Q: The target is a pyridoxamine 5'-phosphate oxidase-related FMN-binding protein from Actinomycetes: MLDNALRKAAAIWVAPDGHPAKLVWALWRDGAALVVTGGTEQRVDGLADGVPCTVTVRSPSTHSHLLTATATARLVTPDEDTALALRTARLNANPEWDSVHRLEFP

The starting design is an antibody Fv: VH: QVQLVQSGAEVKKPGASVKVSCKASGYTFTDYYMHWVRQAPGQGLEWMGYIDPDDGETKYAQNFQDRVTMTRDTSISTAYMELSRLRSDDTAVYYCARNASPTPDHPLFDYWGQGTTVTVSS VL: DIVMSQSPSSLSASVGDRVTITCKSSQSLSIPGEEDELLAWYQQKPGKSPKLLIYWMNILVSGVPDRFSGSGSGTDFTLTISSLQPEDFATYYCQQDLDGVTFGQGTKLEIK

Predicted starting complex, target first:
Amino acid sequence: MLDNALRKAAAIWVAPDGHPAKLVWALWRDGAALVVTGGTEQRVDGLADGVPCTVTVRSPSTHSHLLTATATARLVTPDEDTALALRTARLNANPEWDSVHRLEFP
Amino acid sequence: QVQLVQSGAEVKKPGASVKVSCKASGYTFTDYYMHWVRQAPGQGLEWMGYIDPDDGETKYAQNFQDRVTMTRDTSISTAYMELSRLRSDDTAVYYCARNASPTPDHPLFDYWGQGTTVTVSS
Amino acid sequence: DIVMSQSPSSLSASVGDRVTITCKSSQSLSIPGEEDELLAWYQQKPGKSPKLLIYWMNILVSGVPDRFSGSGSGTDFTLTISSLQPEDFATYYCQQDLDGVTFGQGTKLEIK
Repeated sequence: MLDNALRKAAAIWVAPDGHPAKLVWALWRDGAALVVTGGTEQRVDGLADGVPCTVTVRSPSTHSHLLTATATARLVTPDEDTALALRTARLNANPEWDSVHRLEFP
Repeated sequence: QVQLVQSGAEVKKPGASVKVSCKASGYTFTDYYMHWVRQAPGQGLEWMGYIDPDDGETKYAQNFQDRVTMTRDTSISTAYMELSRLRSDDTAVYYCARNASPTPDHPLFDYWGQGTTVTVSS
Repeated sequence: DIVMSQSPSSLSASVGDRVTITCKSSQSLSIPGEEDELLAWYQQKPGKSPKLLIYWMNILVSGVPDRFSGSGSGTDFTLTISSLQPEDFATYYCQQDLDGVTFGQGTKLEIK
């Protein structure tokens, strides 16, 4: 259920521990969500390597139900294939982000 | 390249039904919600509802709840909107629009079909 | 339902002018505890389908010229075109994406 919602989501809310949630574009890959921040992209205060985050996505069902999960953020450097996928998994075709984080779920 | 191609213009009499198609290409059809929006001549945009192409689940705007049916055929990447018991004030251009947003409740319409003109006249 | 009210309904302007179009919602377009405003702007030229310009209040879609900008918060929102070009004469719609989907009634921008 959560995996299906994340796979269908083009964007998710990410709330680093102690900080408000921000809506960011996401790429689902290998059971985790990759997000880009900074530069041309949304800024997410408190997002950093090792930080616990609450990830919120709305259920794909018509019940208007929010699904939440706890993740740990990992600062990553994407390889070329992953970077290309991140660029195509979002509205803005030529983003210039500062950081990429992998949101890992237990 | 993402493309939504709609069926051609229709002329209908009051009381009839119309079924508009929207064929998607250039992306994975089942990964994005499909919405329908109409525009009466000289008027603004009116949201009609959505379908999740993956499982066929729908939600309709209250004004259309008893007259609209949205379906899809995943084998040909095509969404359909059928409006029954047509009235003259249903004369409009009908658009399909892909939702880029993670939920159908917070839609962002990044790609639109070219529109289908439906004329309802006595 | 969240009602979206645009003003003006129409305006005339010249190439090079700075133009502002406003959109007011009947209730706040933020989720409590969230900073994002769930508001989008679309451009529609006659005989064409709408084109998304701005989402989440102030994020410009790739390929949209930087003379377009969005601002506002809560219930009051503004689309600004800093220096009008001939291709900017169109009708502009705001859209809330907080609860259901409603569009403003549109603002027609005409050549003076």

How does it sit?

A: The structures and binding outcomes here are computed estimates, not measurements. Numbering is sequential along each chain, and residues without VH or VL belong to the target.

In CDR-L2, VL W56 lies against A11, L23, V24, W25 and Q42, while the VL L60 and VL S62 backbones hydrogen-bond to N92. Framework residue VL Y55 contacts W25 and L91. In CDR-L1, VL I31 meets W13, and VL E35 and VL D36 form salt bridges with K22. CDR-H3 reaches L91 through VH A100 and VH D110.

Q: Does VH A100→I make a better binder?

A: No, the two are predicted to be on par. Alanine rests against L91, whereas the larger isoleucine only grazes it. The start remains the working design.

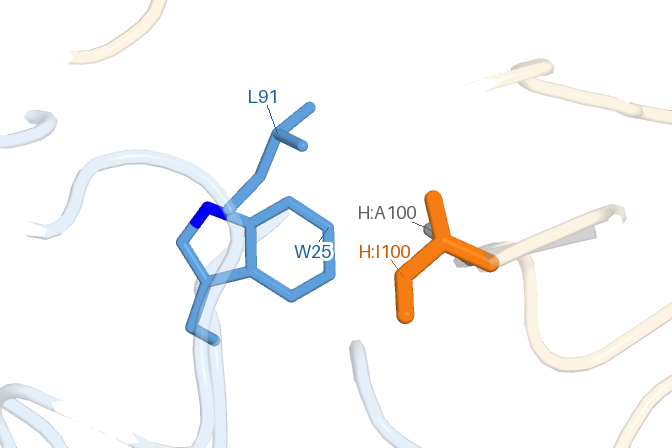
VH A100→I near W25 and L91, with the old side chain gray, the new one orange and target residues blue. Only one of the repeated predictions is pictured each time, with dashes for its possible hydrogen bonds; the text counts only contacts that most of the models share.

Q: After VL G33→I, VL D36→I and VL L60→I, how does binding compare?

A: It is predicted to be worse, and the variant cannot be placed reliably. VL D36 pairs with K22 and hydrogen-bonds to Q42 and the L23 backbone, which an isoleucine side chain cannot do. That may explain the loss, though the mutations near A21 and N92 could contribute. None is kept.

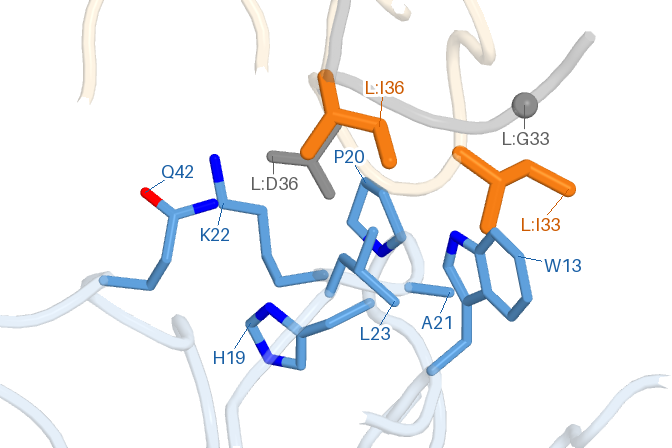
VL D36→I and VL G33→I on the earlier pose, near A21, K22, L23 and Q42.

Q: Where does a variant with VH D52→T, VH D105→I and VL Y55→K land?

A: Below the working design in the predictions, without a dependable pose. The VH aspartates make little or no target contact, so suspicion falls on replacing the ring against W25 and L91 with a charged lysine.

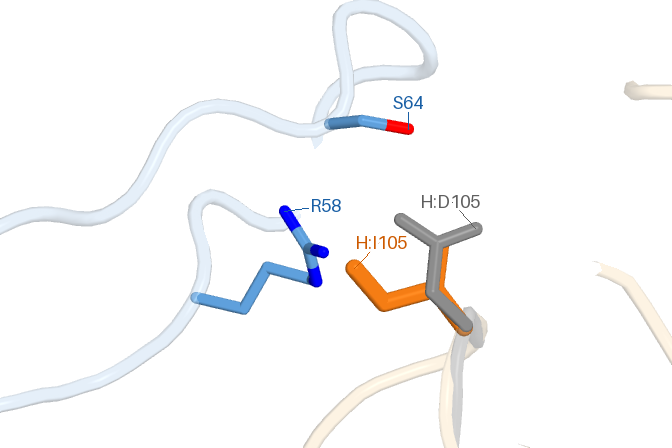
VH D105→I on the earlier pose, near R58 and S64.

Q: Would VH A100→M with VL W56→F mature affinity?

A: No, predicted affinity erodes, and the pose is uncertain. Phenylalanine may be too small to cover tryptophan's patch around A11 and L23 to W25, although the methionine's effect cannot be separated out.

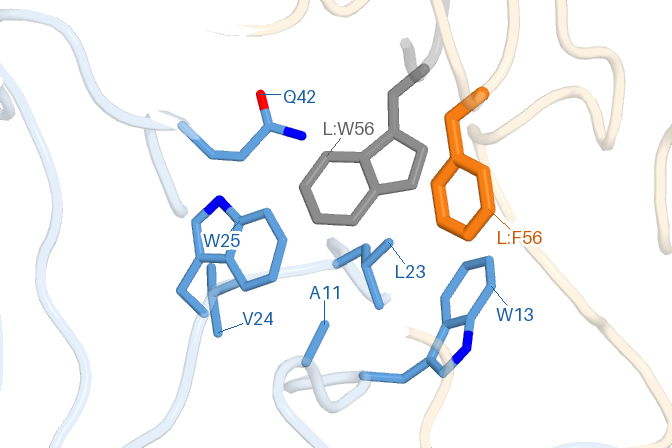
VL W56→F near A11, L23, V24 and W25.

Q: Do VH D31→E, VH D54→G and VL D36→I reduce affinity?

A: Yes, computed affinity falls, with no reliable placement. Neither VH position contacts the target steadily beforehand, so losing the polar bonds of VL D36 is again a plausible cause.

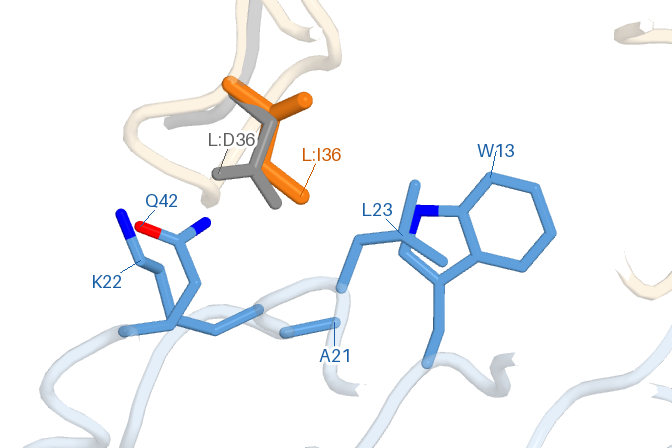
VL D36→I on the earlier pose, near K22, L23 and Q42.

Q: Is VL Y55→L likely to gain or lose affinity?

A: It is expected to lose affinity, and its pose is unresolved. Tyrosine lies against W25 and L91 and hydrogen-bonds to W25. As this mutation stands alone, it suggests that hydrophobicity is not enough here.

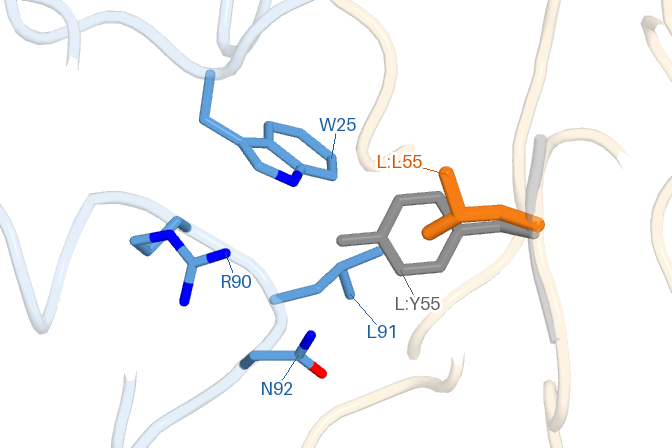
VL Y55→L on the earlier pose, near W25 and L91.

Q: Is the version with VH D31→G, VH D52→L and VL Y55→F a better binder?

A: No, it is modelled as about equal. Phenylalanine loses the hydrogen bond but stays against W25 and L91, suggesting that the ring matters more than the hydroxyl. The mutated VH positions still make no steady contact, and VH A100 loses its L91 contact. The working design is still the start.

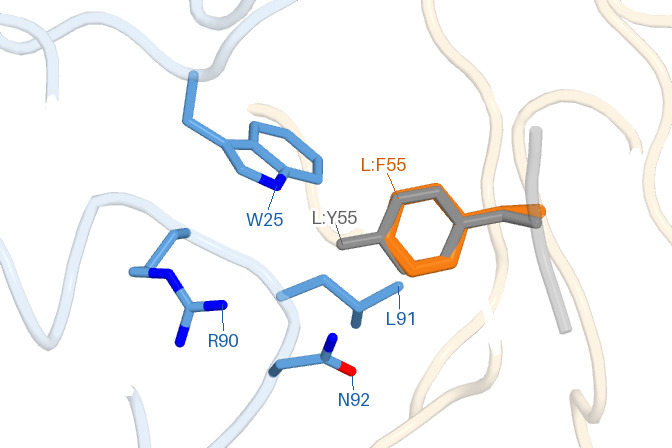
VL Y55→F near W25 and L91.

Q: How does binding compare after VH P102→S?

A: It is predicted to be better, and this becomes the working design. Proline brushes A10, serine brushes K8 and A10, and VL L52 now meets L91. Such light contacts explain little; removing proline may let CDR-H3 settle differently.

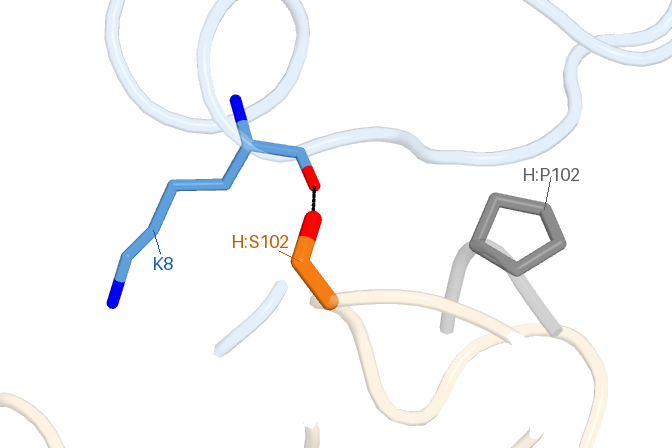
VH P102→S near K8, with the old binder laid onto the new pose.

Q: Where do VH S101→V and VH P104→N put the design?

A: Level in predicted binding, so neither is kept. Valine firms up a faint contact with W25, while asparagine trades proline's H63 contact for P60.

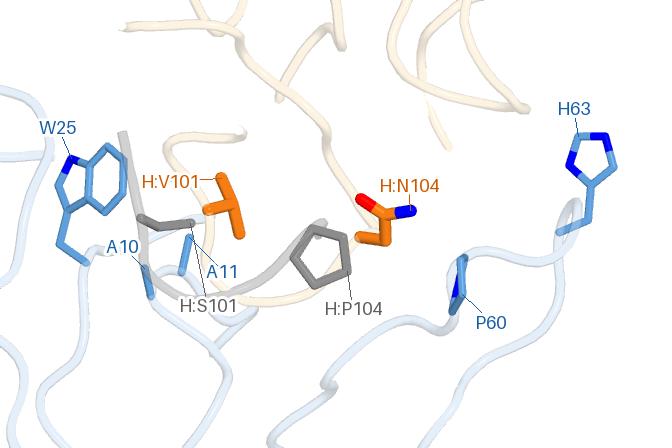
VH S101→V and VH P104→N near W25, P60 and H63.

Q: Is VL D36→N an affinity-maturing mutation?

A: No, computed affinity stays flat, and aspartate remains. Asparagine gives up the K22 salt bridge but keeps the hydrogen bonds to Q42 and the L23 backbone, and adds contact with W13. Those bonds may therefore matter more than charge. Elsewhere, VH S102 settles against A10, while VH H106 leaves W13 and the VL backbone bonds to N92 disappear.

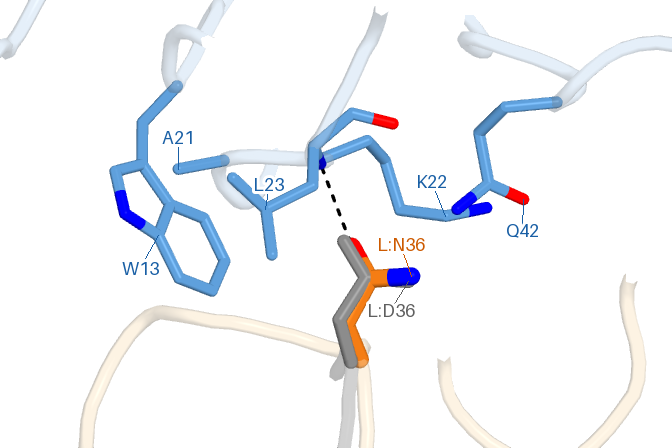
VL D36→N near W13, K22, L23 and Q42.

Q: Does VL D99→T reduce affinity?

A: No, predicted affinity is about the same. Neither residue at this CDR-L3 position engages the target steadily, and VL W56 loses its Q42 contact at no apparent cost. The mutation is dropped.

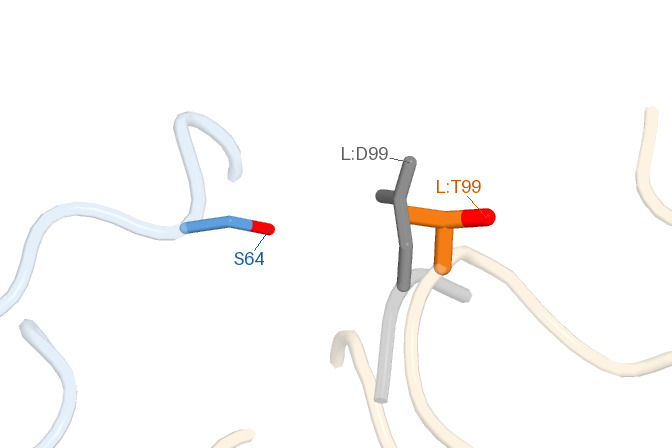
VL D99→T near S64.

Q: Should VH D105→W, VL G33→L and VL D36→H gain or lose affinity?

A: A loss is predicted, so the working design stands. Tryptophan extends the R58 contact to A9 and P60, and leucine leans on A21. However, histidine keeps Q42 while losing K22 and L23, and VL W56 and VL I59 both leave Q42. These losses may outweigh the added packing.

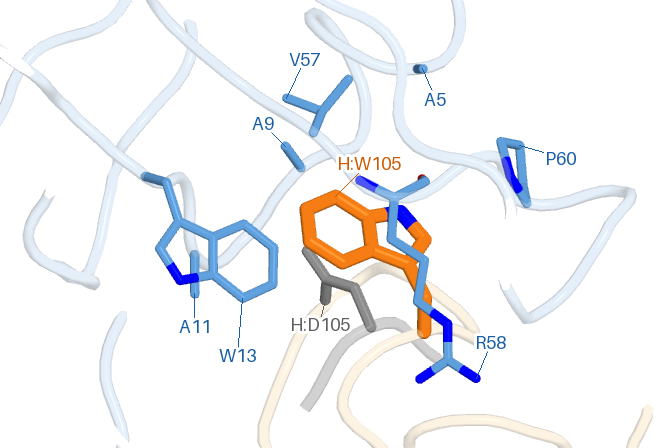
VH D105→W near A9, R58 and P60.

Q: Do VH D110→Y and VL L98→F make a better binder?

A: Yes, a far better one by prediction, and both enter the working design. Tyrosine meets L91 as aspartate does, and a ring may suit that nonpolar neighbour better. In CDR-L3, VL F98 retains the backbone hydrogen bond to R58 and adds one to H63. Meanwhile, VH D52 loses a salt bridge with K8, VH D105 its packing against R58, and VH H106 its W13 contact. The contacts don't explain so large a gain, and neither mutation can take sole credit.

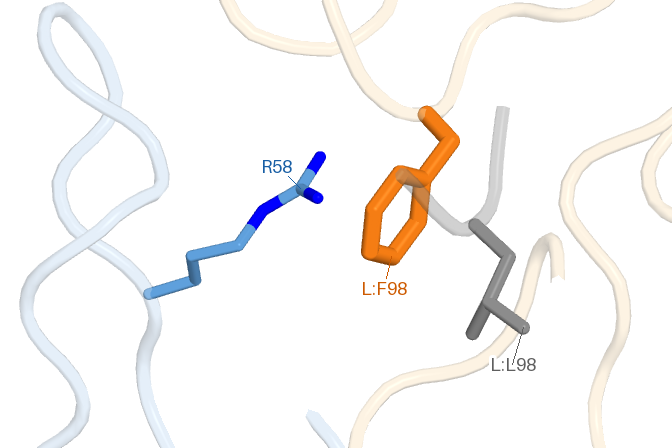
VL L98→F near R58.

Q: Following VH T103→S, VL D36→N and VL L60→V, how does binding compare?

A: It is modelled as comparable, and nothing from this round is kept. Serine contacts A10 instead of K8, and valine only skims T40 and N92. Asparagine holds L23 and reaches K22 and Q42, which aspartate misses in the current working design, without evident benefit.

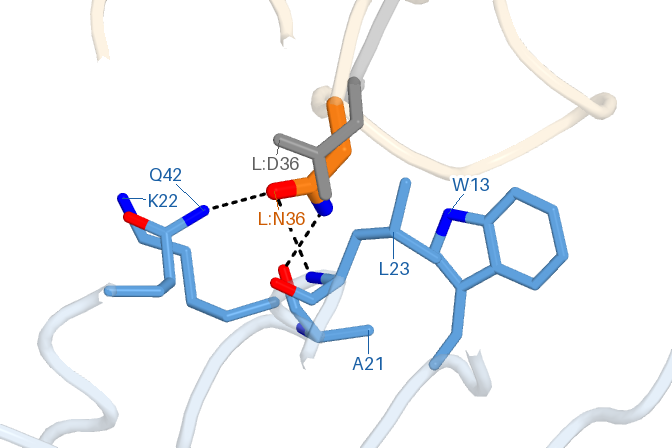
VL D36→N near K22, L23 and Q42.

Q: Where does the variant with VH H106→I, VH P107→M and VL E34→A land?

A: Far above the working design in predicted binding, and it takes over. Isoleucine keeps histidine's contacts with A11 and W25, perhaps suiting that nonpolar surface better. Methionine reaches H63, where proline has no steady contact, and alanine meets A21 in place of glutamate's W13.

VH T103 also gains hydrogen bonds to the K8 and A10 backbones, and the VH P104 backbone bonds to H63, although VH L108 leaves W25. CDR-H3 may be better seated, but this round isolates no single mutation.

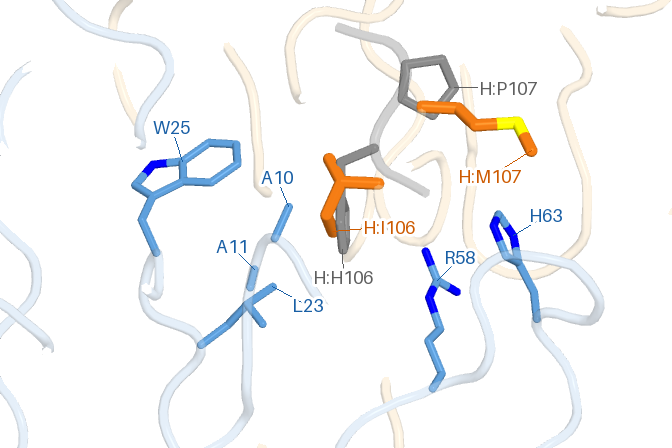
VH H106→I and VH P107→M near A11, W25 and H63.

Q: Which design is best overall?

A: That one, predicted to bind far better than the start, with a confidently modelled interface. It carries VH P102→S, VH H106→I, VH P107→M, VH D110→Y, VL E34→A and VL L98→F: VH: QVQLVQSGAEVKKPGASVKVSCKASGYTFTDYYMHWVRQAPGQGLEWMGYIDPDDGETKYAQNFQDRVTMTRDTSISTAYMELSRLRSDDTAVYYCARNASSTPDIMLFYYWGQGTTVTVSS VL: DIVMSQSPSSLSASVGDRVTITCKSSQSLSIPGAEDELLAWYQQKPGKSPKLLIYWMNILVSGVPDRFSGSGSGTDFTLTISSLQPEDFATYYCQQDFDGVTFGQGTKLEIK

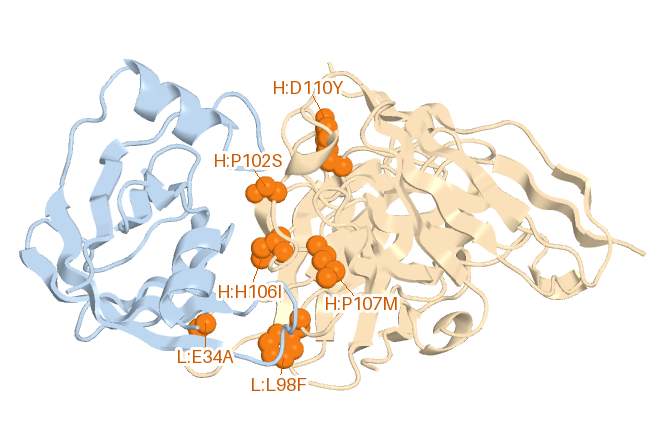
The final complex, with the target pale blue, the binder pale orange and side chains that differ from the start as orange spheres.

Q: What does this target want from a binder?

A: The predictions favor nonpolar cover over A11, L23 to W25 and L91: tryptophan at VL 56, an aromatic ring at VL 55 and, in the best design, isoleucine at VH 106. Alongside, they favor a compact hydrogen-bonding residue, aspartate or asparagine, at VL 36, facing L23 and Q42.

Around that core, VH T103 and VH D105 bond to the target backbone near A10, VH M107 meets H63, VL D97 and VL F98 hold R58, and VL L60 and VL S62 bond to N92. Serine is favored over proline at VH 102, while the other retained mutations are supported only as groups.

The predictions argue against leucine at VL 55. Less certainly, because they come with other mutations, lysine there, isoleucine or histidine at VL 36, and phenylalanine at VL 56 also look worth avoiding.